A binder for the bacterial aminoacrylate peracid reductase RutC must complement a chemically mixed, largely helical site, where acidic and basic side chains lie among aliphatic residues, prolines and exposed backbone groups. The problem is to cover the nonpolar surface without leaving polar groups buried and unpaired.

Target sequence: MPKEYINPPGLSKSGYYTRILSITRPSKLIYIAGQVPSDENGKPVHVGDIRSQFIAVLDALTVQLQAAGATWDDVVFRRAYAVDVPAFVEHCVRDETFPAPWSREHPSPSTLIGVTALANPSFLIELEIAAVIGD

Starting sequence of the 66-residue minibinder: SELQENFVKEYAKLLKQAKTHKGLAFLYKQGNEVIKKLRKGGFKSIEEVEEVIEKLKKEMEEIDAQ

Folding the sequences together gives this model.
């Protein structure tokens, strides 16, 4: 399964994402529902703490990837929905101590969108991912 | 597979026990490696998977204690 990570010349670059990921001959496509920072009963966790909320989201997505037989290296797209984009960027994107589970060498394409609210007003962040596995 | 399901269940418990960003980063990296090994059929028994879980727990705790 060839993967091509492409940043065309003449466009800005970021260490947080790659502009294009092209995949040839995939075997399995995995779509994971948007994950919010909730416990097993759907109750919000780490209210008011964007860093801890995003870690809770990433922990839950790690478990879901593994349940599908996938890893963070198989993630081909990330879409983040944040209520306070500047706070999210400061604490989760530009903080060198943030334990992001994906490669810094080959990051997937990503979209970050500011939203007025998520399904519960205590959720500051939601992350949606897709993964692809080859034979 | 039964081995993968057992690993995922026990690994999820370890994620809740991480106390530092370095301990958590260790678990993310090692979790990827175990799943890659499981995908290749690299484990023979539930006991072997449970031994890996215990090793990950001890190493995570050492990292968190630093």

All structures and outcomes here are computed, and none is measured in the laboratory. Each mutant is compared with the template, the best design up to that point. Mutations are always in the binder.

## Mutant 1: H21->E

H21, in binder helix 2, rests against target loop residues T97 and P99. The predicted binding outlook for H21->E is positive. The glutamate keeps P99, reaches target I55 and forms a salt bridge with target R51, which plausibly contributes to the gain. This mutant becomes the template.

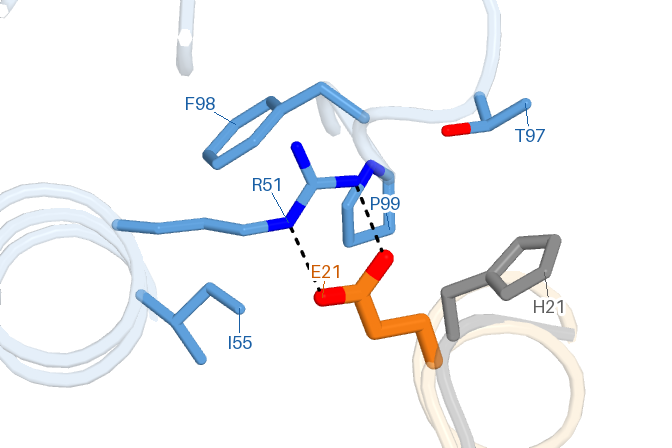
H21->E, with the old side chain gray, the new one orange and target R51, I55, T97 and P99 blue. These views use one predicted model apiece and draw its polar contacts as dashes; the discussion ignores those that don't recur across predictions.

## Mutant 2: R39->K

R39, in helix 2, pairs with target D74, hydrogen-bonds to the G69 backbone and touches I133. In the R39->K mutant, the binder's modelled hold on the target is about the same. Lysine only grazes these partners, so retaining a flexible, positive side chain may matter more than the exact contacts. The template keeps arginine.

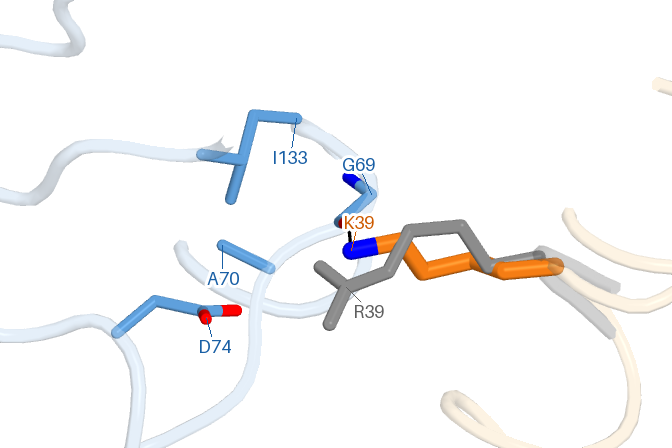
R39->K beside target G69, D74 and I133.

## Mutant 3: V8->L/E21->F

The binder is changed by V8->L/E21->F, where V8 in helix 1 touches target Q66 and E21 pairs with target R51. What follows for predicted binding is a large impairment. L8 adds target V63 and A67, while F21 lies against target I55, T97, F98 and P99. The lost salt bridge or the added bulk could be responsible, but the mutations are not tested separately.

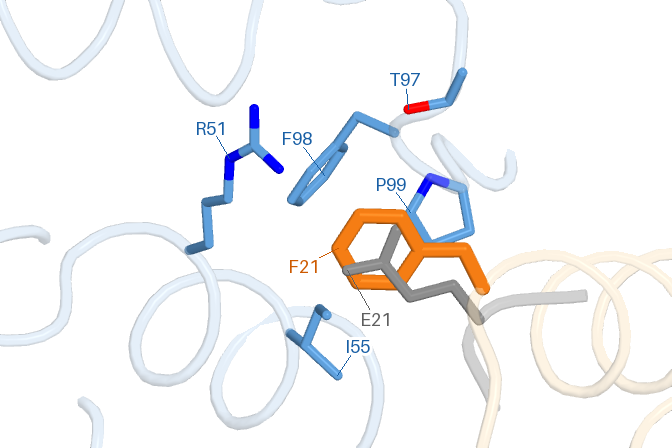
E21->F beside target R51, I55, F98 and P99.

## Mutant 4: Q4->R/E50->K

Q4, in helix 1, hydrogen-bonds to the backbone of target Q66 and A67, whereas E50, in helix 3, has no lasting target contact. With Q4->R/E50->K in place, predicted binding rises. R4 keeps those bonds and adds target G69, and K50 stays off the interface. Arginine may suit the exposed carbonyls at the end of the target helix, although the overall shift in charge could also contribute. Both mutations enter the template.

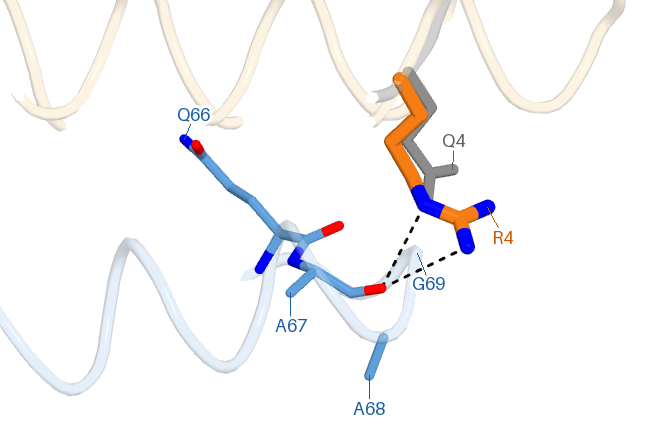
Q4->R beside target Q66, A67 and G69.

## Mutant 5: F7->D/L24->M

F7, in helix 1, grazes target Q66, and L24, in helix 2, sits against target I55. F7->D/L24->M is expected to lower affinity sharply. The binder can no longer be placed reliably, so contacts offer no explanation. Replacing an aromatic ring with a charge might disturb the binder's own packing, but neither mutation can be singled out.

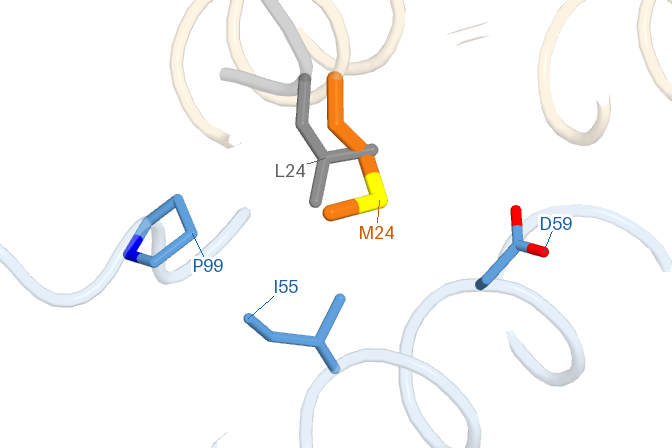
L24->M with target I55, D59 and P99.

## Mutant 6: V8->F/L15->E

In helix 1, V8 touches target Q66 and L15 touches target D59. Should the binder carry V8->F/L15->E, its affinity is predicted to fall steeply. No dependable bound arrangement emerges. Crowding by phenylalanine and repulsion between glutamate and target D59 are both possible causes.

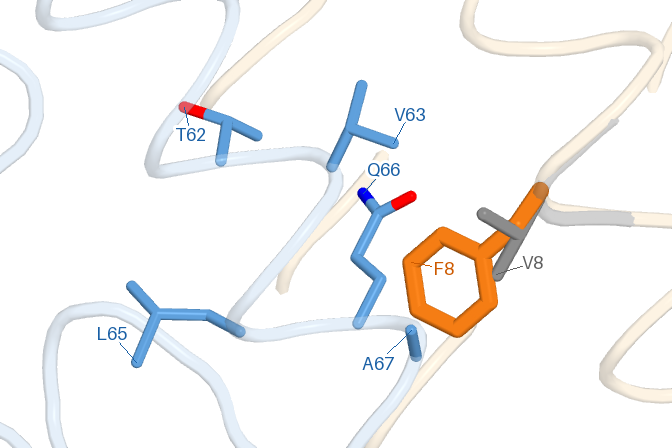
V8->F, laid onto the template's pose, with target T62, V63, Q66 and A67.

## Mutant 7: Y11->F/K55->E

Y11, in helix 1, lies over target T62 and Q66, while K55, in helix 3, has no steady partner on the target. The computed binding outlook for Y11->F/K55->E is neutral. F11 keeps Q66, binder L15 picks up T62, and E55 remains unengaged. The tyrosine hydroxyl appears dispensable, and the template is unchanged.

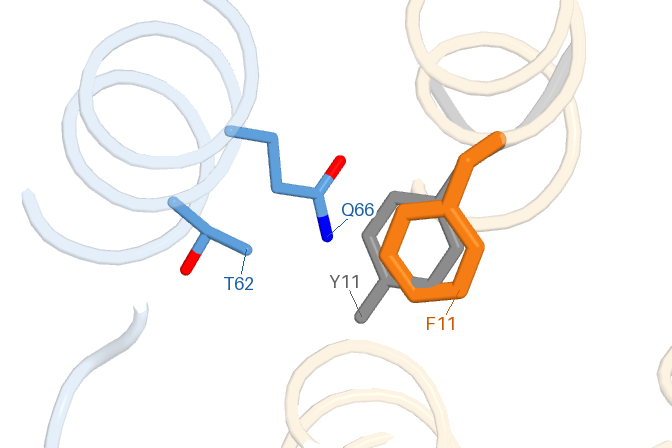
Y11->F beside target T62 and Q66.

## Mutant 8: E21->V/K36->Y

In helix 2, E21 and K36 form salt bridges with target R51 and D73, respectively. In the E21->V/K36->Y mutant, the predicted hold on the target is weaker. V21 retains only target P99, and Y36 merely brushes target T71. Losing both charge pairs is a likely cause, though their shares are unresolved.

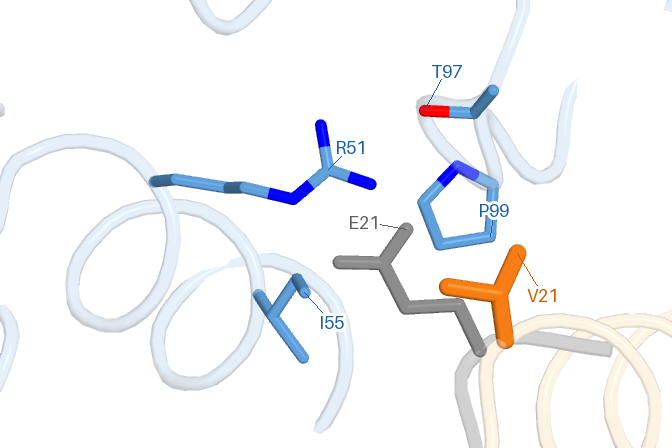
E21->V beside target R51, I55 and P99.

## Mutant 9: E21->P/N32->D

E21 pairs with target R51, while N32, also in helix 2, touches target T71 and bonds to the W72 backbone. Changing the binder by E21->P/N32->D has no net effect on computed binding. P21 contacts only target P99, and D32 keeps the backbone bond despite approaching the like-charged target D73. The R51 salt bridge thus seems nonessential, at least in this combination. Neither mutation is retained.

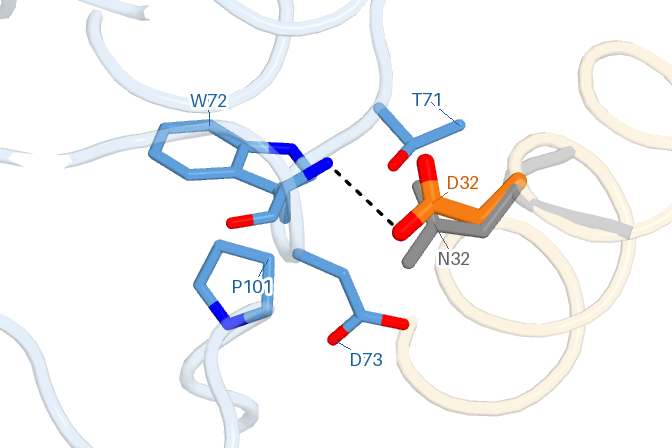
N32->D beside target T71, W72 and D73.

## Mutant 10: Y28->N

Y28, in helix 2, hydrogen-bonds to target D59 and fits against T62 and P101. With Y28->N in place, modelled binding falls sharply. Asparagine bonds to T62 and keeps P101 but loses D59, while binder L24 parts from target I55. The short side chain probably cannot fill the space occupied by the ring.

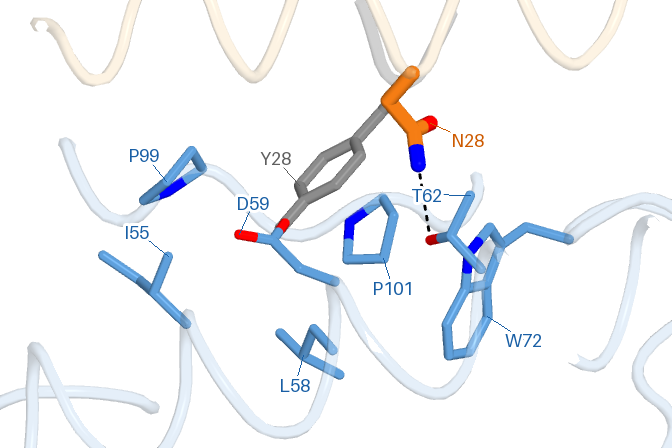
Y28->N beside target D59, T62 and P101.

## Mutant 11: Y11->A

Y11->A removes the ring that covers target T62 and Q66. It is expected to leave affinity essentially intact. Alanine scarcely reaches Q66, but binder V8 and L15 gain contacts with target A67 and T62, respectively, perhaps offsetting losses here and elsewhere. The template keeps tyrosine.

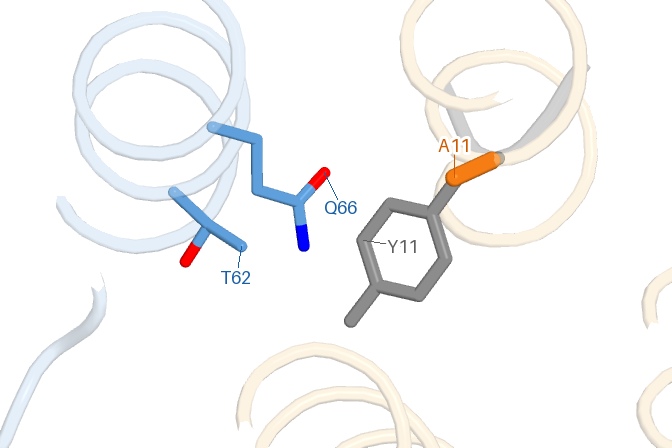
Y11->A beside target T62 and Q66.

## Mutant 12: G31->Q

G31, in helix 2, makes only glancing contact with target Q66. Should the binder carry G31->Q, its predicted affinity will fall greatly. Glutamine touches target T62 and bonds to Q66, yet binder R4 loses its bonds to the target backbone and binder A12 leaves target V63. The added side chain may wedge helix 1 away from the target.

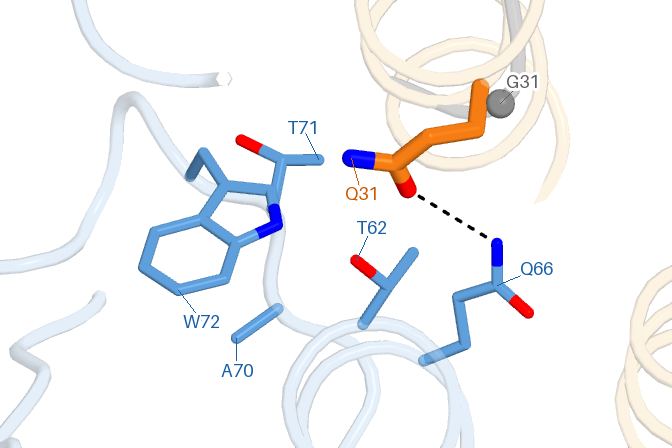
G31->Q beside target T62, Q66 and W72.

## Mutant 13: N6->F

N6, in helix 1, has no persistent contact with the target. The predicted binding outlook for N6->F is neutral. Phenylalanine also finds no partner, presumably because this position lies outside the interface, and it is not carried forward.

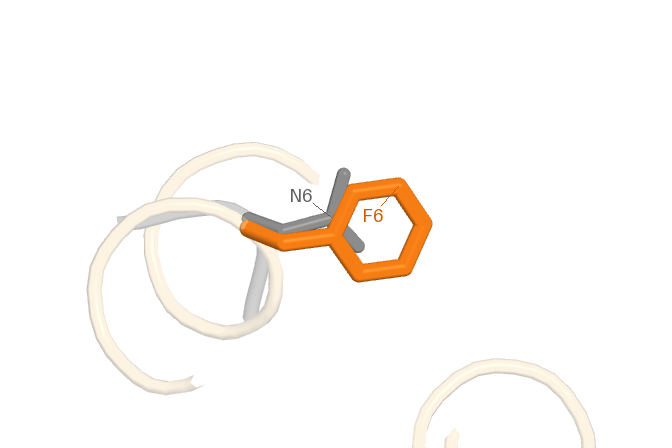
N6->F, with no target residue near enough to draw.

## Mutant 14: R39->Y

R39 engages target D74, I133 and the G69 backbone. In the R39->Y mutant, the modelled hold on the target is far weaker. Tyrosine keeps I133 and bonds to the backbone of target G134, but loses G69 and D74. Since lysine is tolerated with little direct contact, the likelier cause is the missing charge or the rigid ring.

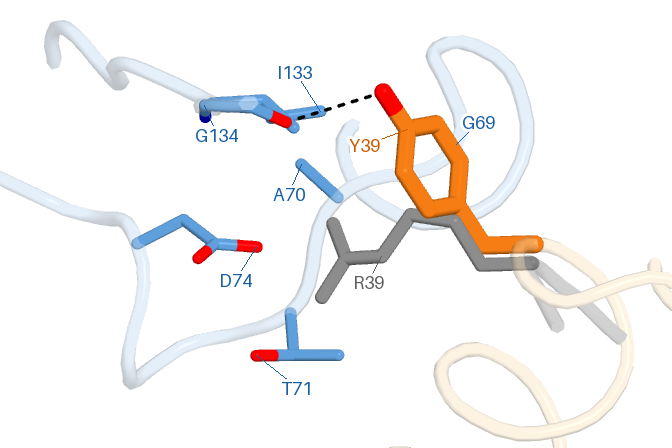
R39->Y beside target G69, D74, I133 and G134.

## Mutant 15: Y28->H

The binder is changed by Y28->H, replacing the side chain that spans target D59, T62 and P101. The predicted consequence is impaired binding, less severe than with asparagine. Histidine retains the D59 hydrogen bond and P101 but loses T62, suggesting that a smaller ring does only part of tyrosine's job.

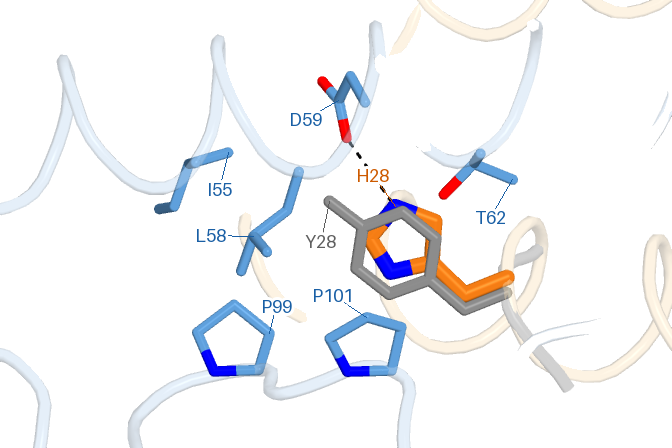
Y28->H beside target D59, T62 and P101.

## Mutant 16: A12->W

A12, in helix 1, touches target V63. With A12->W in place, computed binding stays level. Tryptophan spreads across target D59, A60 and V63, and the contacts do not explain why this broader coverage brings no gain. The template keeps alanine.

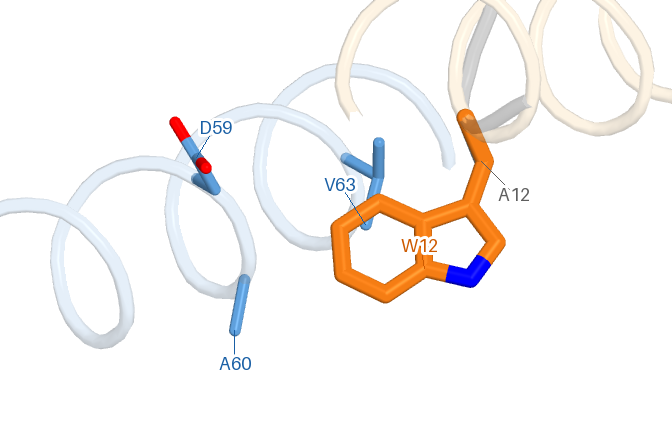
A12->W beside target D59, A60 and V63.

## Mutant 17: R4->I/I35->A

R4 bonds to the backbone of target Q66 and A67, and I35, in helix 2, nestles against target Q66, G69, A70 and T71. R4->I/I35->A is expected to lower affinity. Both replacements only skim the target. Lost hydrogen bonding and lost nonpolar packing may each contribute.

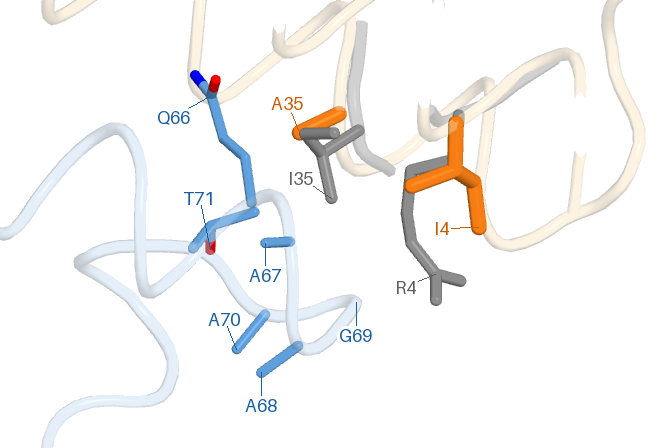
R4->I/I35->A beside target Q66, A67, G69, A70 and T71.

## The best design and the site's preferences

The best design is mutant 4, which carries Q4->R/H21->E/E50->K. It ranks far above the starting design in predicted binding, and its interface is modelled with confidence.

Final sequence: SELRENFVKEYAKLLKQAKTEKGLAFLYKQGNEVIKKLRKGGFKSIEEVKEVIEKLKKEMEEIDAQ

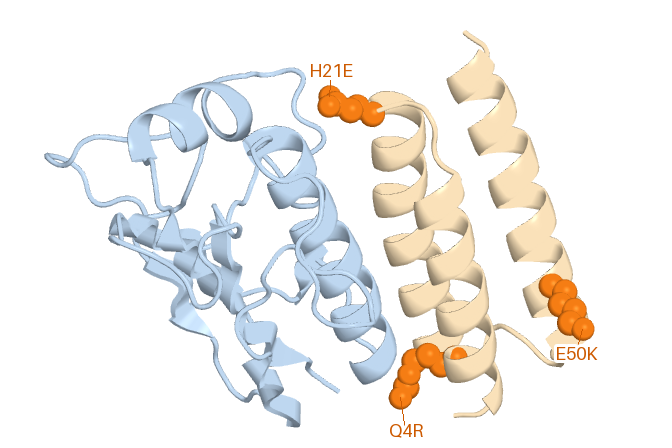
The final complex, with the target pale blue, the binder pale orange and side chains that differ from the start as orange spheres.

The predictions favor an interface carried mainly by binder helix 2. Position 28 is best served by tyrosine, which combines ring packing with a hydrogen bond to target D59, and position 31 by glycine, which appears to allow close approach. Position 39 favors arginine or lysine near target D74. Glutamate at 21, facing target R51, improves on histidine, although proline is tolerated alongside binder D32.

Evidence from paired mutations is less direct. It favors arginine at binder position 4 against the target helix end, a hydrogen-bonding residue at 32, a substantial aliphatic side chain at 35 and lysine at 36 opposite target D73. Binder positions 6, 11 and 12 accept the changes tried.

The predictions disfavor shrinking Y28, putting glutamine at 31 or placing tyrosine at 39. Larger residues at 8 and acids at 7 or 15 also warrant caution, though they occur only in double mutants. Added contact alone does not ensure better predicted binding at this site.